The binder covers two neighbouring surfaces of a zinc ABC transporter substrate-binding protein from Alloprevotella: a hydrophobic stretch near the N terminus, and a helical patch where nonpolar side chains lie among polar and basic ones. The starting design, a 91-residue minibinder, meets them mainly through helices 3, 4 and 5. All structures and binding outcomes here are computed, and none has been tested by experiment.

Target sequence: MRIRFLFLLLLIPLFWTCKNDKTGYKPLISVSIEPLRNIVEHLAGDYYKVVTLTPVGASPETYEPTPKQLMDVSNSRLYFAIGTLGFERQQLERMKETAPTLKVYTVSDGISLLAAKHEGHSDSTDPHIWMSPKNVVQMARNVCNALCKNDPKHTEVYKKKLAELERHADEVDRRIRLMVSKVRYRNFLIYHPALAYFASEYGFHQLTIEQDGKEPSGDHLATIITEAKAAEVHIIFLPREFKGRSVKPISKATGARVVIINPLAYRWDNEAIAIAKSLAAQ

Starting design, which is the initial lead: MSEEDVEEYLNEDYVREEVRKYGIPEEMLEFFREAVKELGGLSKSDALYALIDIYPAIKRRNGGYLSERFQEQYLALMELFLAFLEEMERR

Introduced into binder helix 4, K59→E gives a predicted affinity that is severely compromised. The lysine hydrogen-bonds to target N75, whereas the glutamate variant cannot be placed reliably on the target. Losing a donor and reversing the charge probably suits this polar site poorly, and K59 stays.

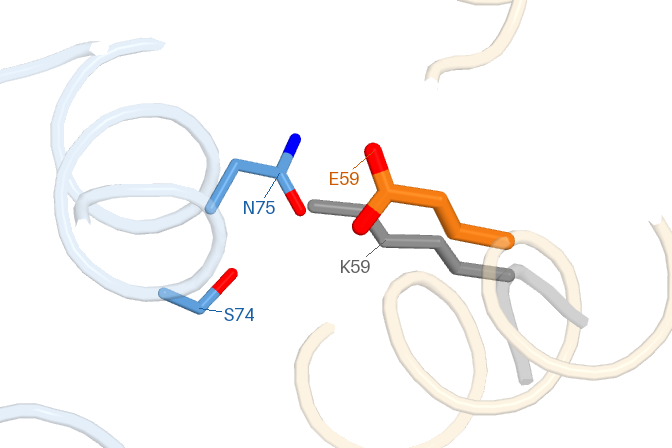
K59→E beside target S74 and N75, with the old side chain in gray, the new one in orange and target residues in blue. Each close-up shows one of several predicted models, with close polar atoms joined by dashes; the text counts only contacts that most of the models share.

With L75→E in helix 5, the binder is predicted to underperform the current lead. Leucine rests against target P67, K68 and M71; glutamate keeps the latter two but loses the proline. The cost of partly burying a carboxylate may explain the decline, and the mutation is dropped.

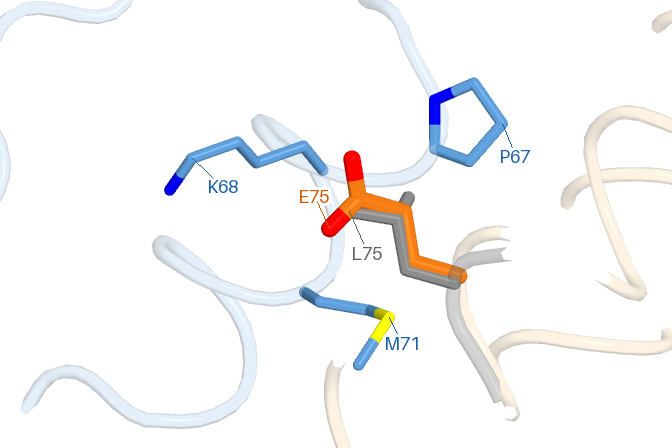
L75→E with target P67, K68 and M71.

The modelled outcome of Y55→Q in helix 4 is a loss of binding. Tyrosine lies across target M71, S74 and N75 and hydrogen-bonds to N75, while glutamine reaches only M71. A flexible amide appears to be a poor substitute for the broad ring, so tyrosine remains.

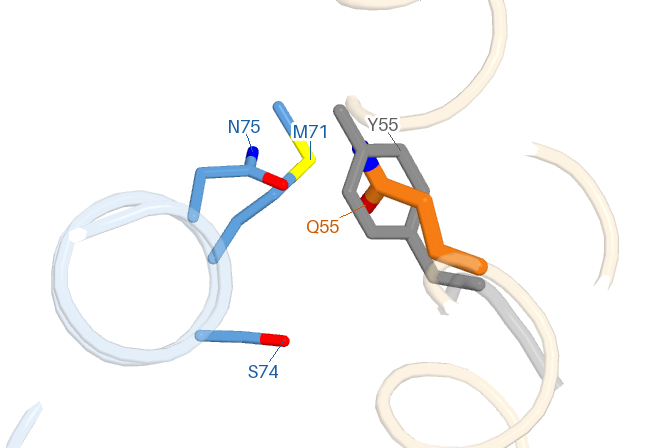
Y55→Q with target M71, S74 and N75.

Against the target, the Y55→W form is expected to perform on a par with the current lead. Tryptophan gives up target S74 but preserves the M71 contact and the hydrogen bond to N75. Set beside the glutamine result, this suggests that the site suits an aromatic ring bearing a polar group. The lead is unchanged.

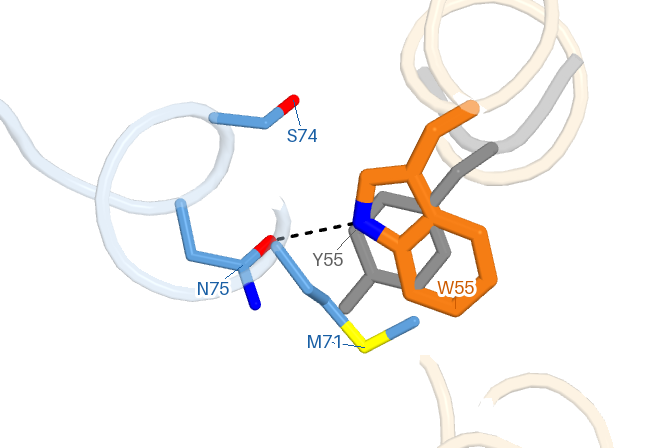
Y55→W with target M71, S74 and N75.

Predicted binding after L66→R and L75→Y is reduced. Binder loop residue 66 loses its contact with target T17, and the binder adopts a different pose, in which the new tyrosine meets target E215, R245 and S246 and hydrogen-bonds to the P216 backbone. Either mutation could drive the move, and neither is kept.

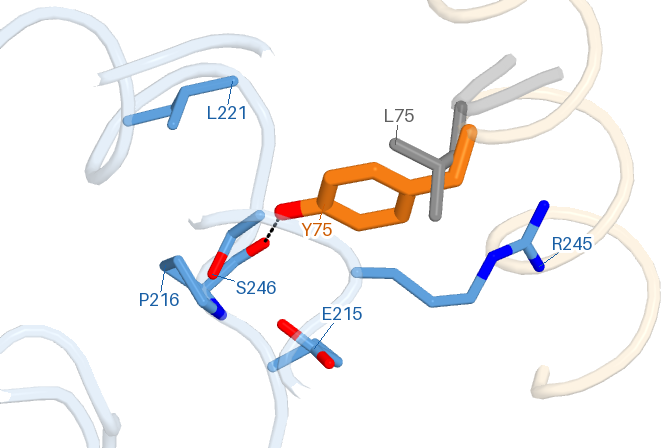
L75→Y with target E215, P216, R245 and S246, the old binder superposed on the new pose.

On the computed evidence, Y49→A with L75→I is a large loss for binding. Binder Y49, in helix 4, ordinarily contacts target L70 and R94 and hydrogen-bonds to Q91, but this design has no dependable bound arrangement. Alanine lacks both ring and hydroxyl, a plausible cause, although the branched isoleucine may also fit poorly near target P67. Both are discarded.

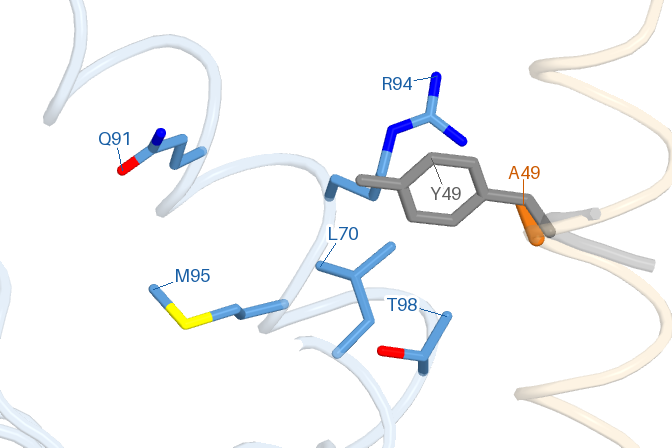
Y49→A with target L70, Q91, R94, M95 and T98.

Placed in helix 5, Y74→P sharply lowers the predicted affinity. The tyrosine touches target M71, and with proline the complex becomes uncertain. Proline has no backbone amide hydrogen and probably distorts the helix that also presents binder L75, M78 and L82 to target P67. Y74 is retained.

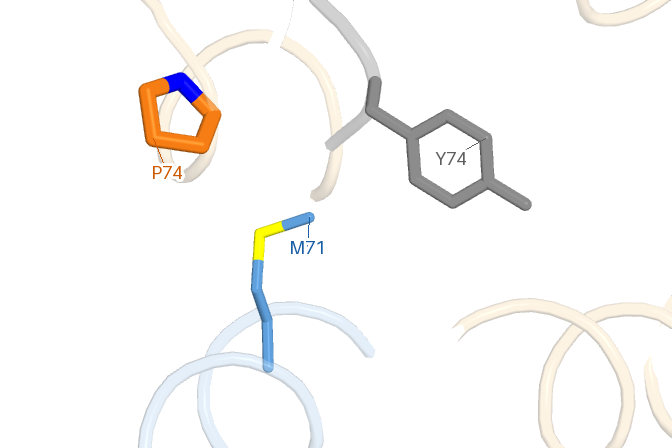
Y74→P with target M71, the variant superposed on the earlier design's pose.

Carrying L42→M and N62→F, the binder is predicted to perform like the current lead. Loop residue L42 only grazes target F5, N62 in helix 4 hydrogen-bonds to target T17, and neither replacement holds a lasting contact. The pose shifts, adding contacts with target M71 and M95 while shedding some with P13 and W16. These changes may offset each other, and the lead stands.

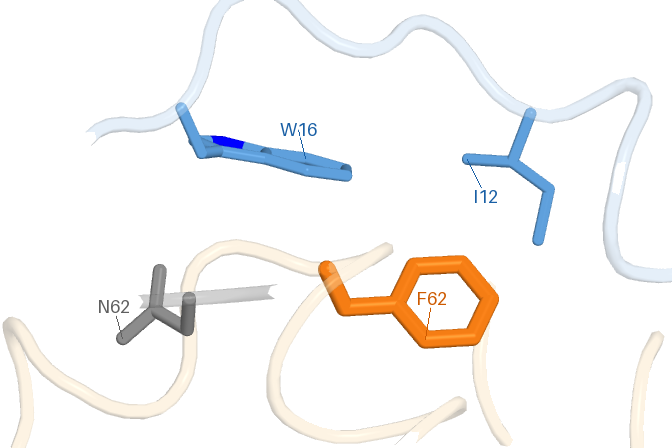
N62→F with target I12 and W16, the old binder superposed on the new pose.

The computed outcome of Y65→R with L75→S is essentially no change in engagement. Binder loop residue 65 loses its hydrogen bonds to the backbone of target D21 and K22, and serine merely brushes the patch that leucine covered. New contacts elsewhere, including a hydrogen bond from binder K59 to the target S74 backbone, may compensate. The pair is not adopted, but neither original side chain seems indispensable.

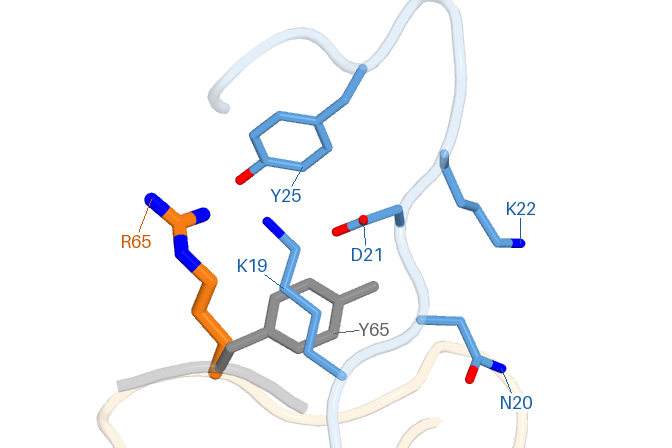
Y65→R with target K19, N20, D21, K22 and Y25.

The design combining E38→M and L75→Y performs far worse in prediction than the current lead. In the lead, E38 of helix 3 lies against target F5 and F7; the variant finds no convincing placement. Both designs containing Y75 have fared poorly, hinting that the ring is too bulky there, but neither isolates it. The pair is set aside.

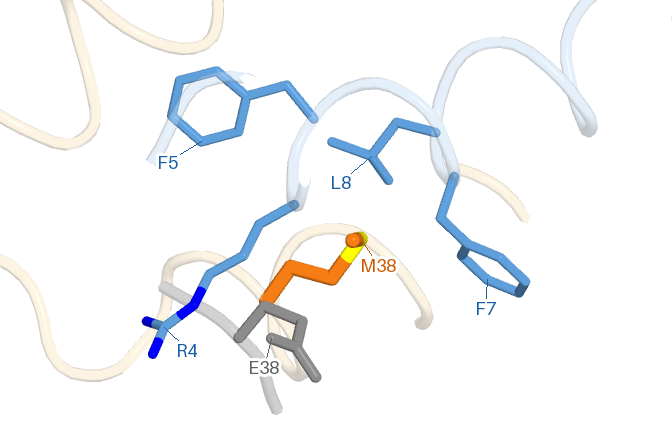
E38→M with target R4, F5, F7 and L8.

Modelled binding after E38→D is about the same. The shorter acid leaves target F5 and F7 and forms a salt bridge with R4, while binder S45 and D46 lose their polar links to target R94. One electrostatic gain may thus balance losses elsewhere, and the lead keeps E38.

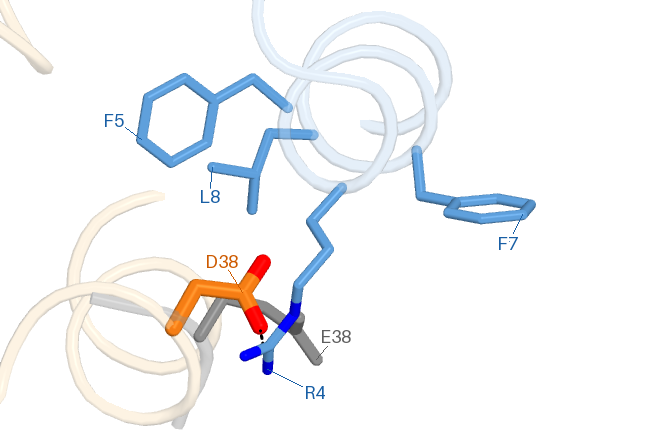
E38→D with target R4, F5, F7 and L8.

Taken together, E38→M and L48→F amount to a large predicted loss for binding. Binder L48, in helix 4, sits against target P67 and L70, and no trustworthy pose emerges once both residues change. A rigid phenyl ring may crowd that site, or the missing acid at binder position 38 may matter. Neither mutation goes forward.

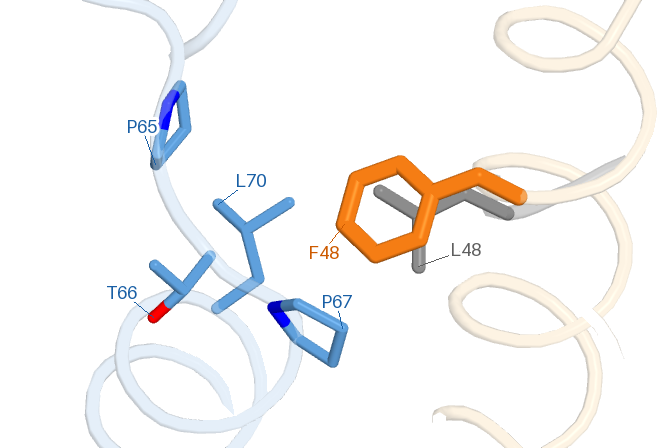
L48→F with target P65, T66, P67 and L70.

Introduced into helix 5, F70→S gives an improved predicted affinity. Phenylalanine contacts target I12, W16 and T17, whereas serine touches only W16. Elsewhere, binder P25, E38 and I58 gain contacts with target F15, L8 and W16, respectively, as some others lapse. The smaller residue may let the hydrophobic stretch settle differently, though the contacts alone do not explain the gain. This design becomes the current lead.

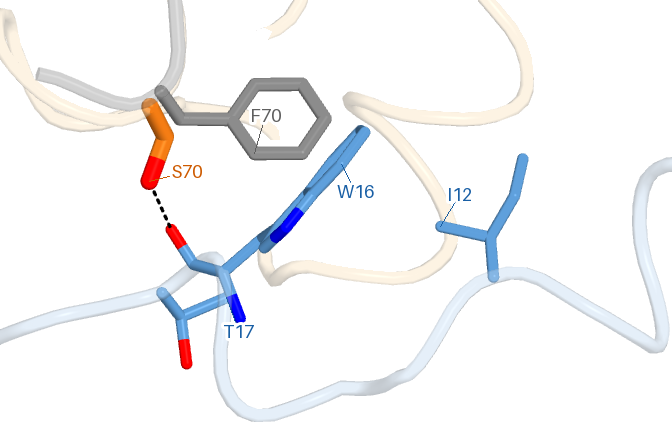
F70→S with target I12, W16 and T17.

With E38→S and S67→Q, the binder is predicted to underperform the new lead by a wide margin. In that lead, binder E38 contacts target L8 and loop residue S67 contacts target D21; the variant cannot be positioned with confidence. Every design lacking an acid at position 38 has fared badly, but always alongside a second mutation, so the cause is unresolved. Both changes are dropped.

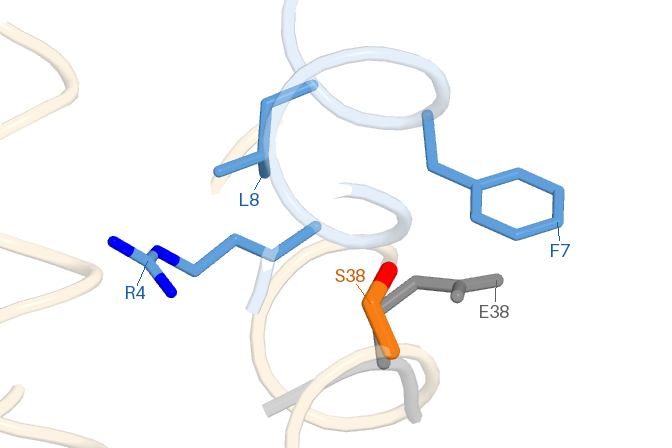
E38→S with target R4, F7 and L8.

The modelled outcome of L48→M with I52→M, both in helix 4, is an improvement in engagement. Residue 48 keeps target P67 and L70 and adds P65 and T66, while residue 52 keeps target L70 and T98 and adds M71. Long, flexible methionines plausibly follow this surface more closely than branched side chains do. Their separate contributions are unknown, and both join S70 in the current lead.

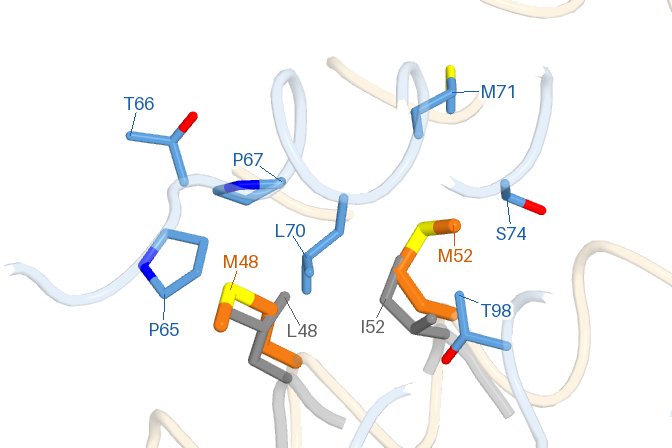
L48→M and I52→M with target P65, T66, P67, L70, M71 and T98.

Against the target, the form with I58→T and Y65→H is expected to perform better than the current lead. In helix 4, residue 58 keeps target I12 and exchanges W16 for F15. Binder Y65 has no persistent contact in the lead, whereas histidine meets target Y25. Binder M28, F31 and N62 also gain contacts with target P13, suggesting a closer fit to the N-terminal stretch that cannot be assigned to either mutation alone. Both are kept.

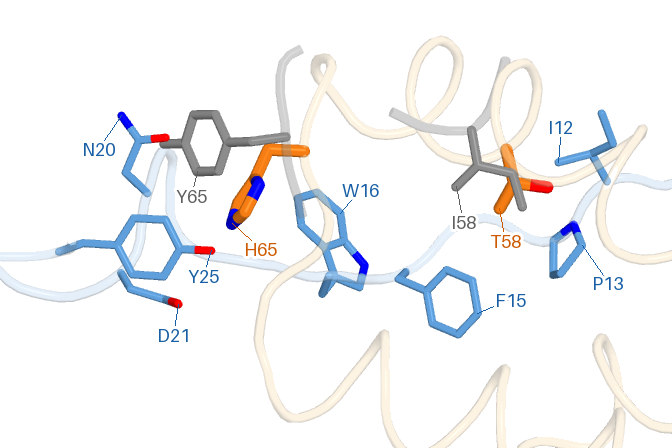
I58→T and Y65→H with target I12, P13, F15, W16 and Y25.

The best design overall carries L48→M, I52→M, I58→T, Y65→H and F70→S. It is predicted to bind far better than the starting design, and its interface is modelled with confidence.

Final sequence: MSEEDVEEYLNEDYVREEVRKYGIPEEMLEFFREAVKELGGLSKSDAMYALMDIYPATKRRNGGHLSERSQEQYLALMELFLAFLEEMERR

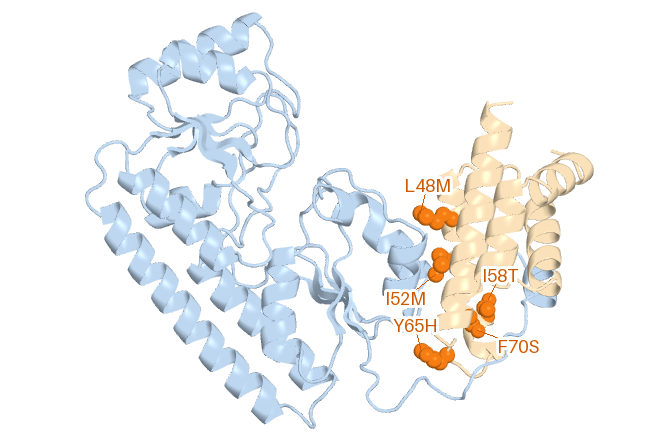
The whole final complex, with the target in pale blue, the binder in pale orange and side chains that differ from the start as orange spheres.

The predictions favor a binder whose helix 4 spans both target surfaces. On the helical patch, they favor the flexible, nonpolar methionine pair at binder positions 48 and 52, a hydrogen-bonding aromatic at 55, and lysine at 59 facing target S74 and N75. Binder Y49 covers target L70, R94, M95 and T98, although its contribution is never isolated. Along the N-terminal stretch, binder M28, F31 and I54 supply nonpolar contacts, and the favored combination is a small serine at 70 with threonine at 58 and histidine at 65. Keeping an acid at 38 is prudent.

The predictions disfavor glutamate at binder positions 59 and 75, loss of the ring at 55, and proline at 74 within helix 5. Bulky aromatics at 48 and 75 also appear best avoided, though that evidence comes only from paired mutations.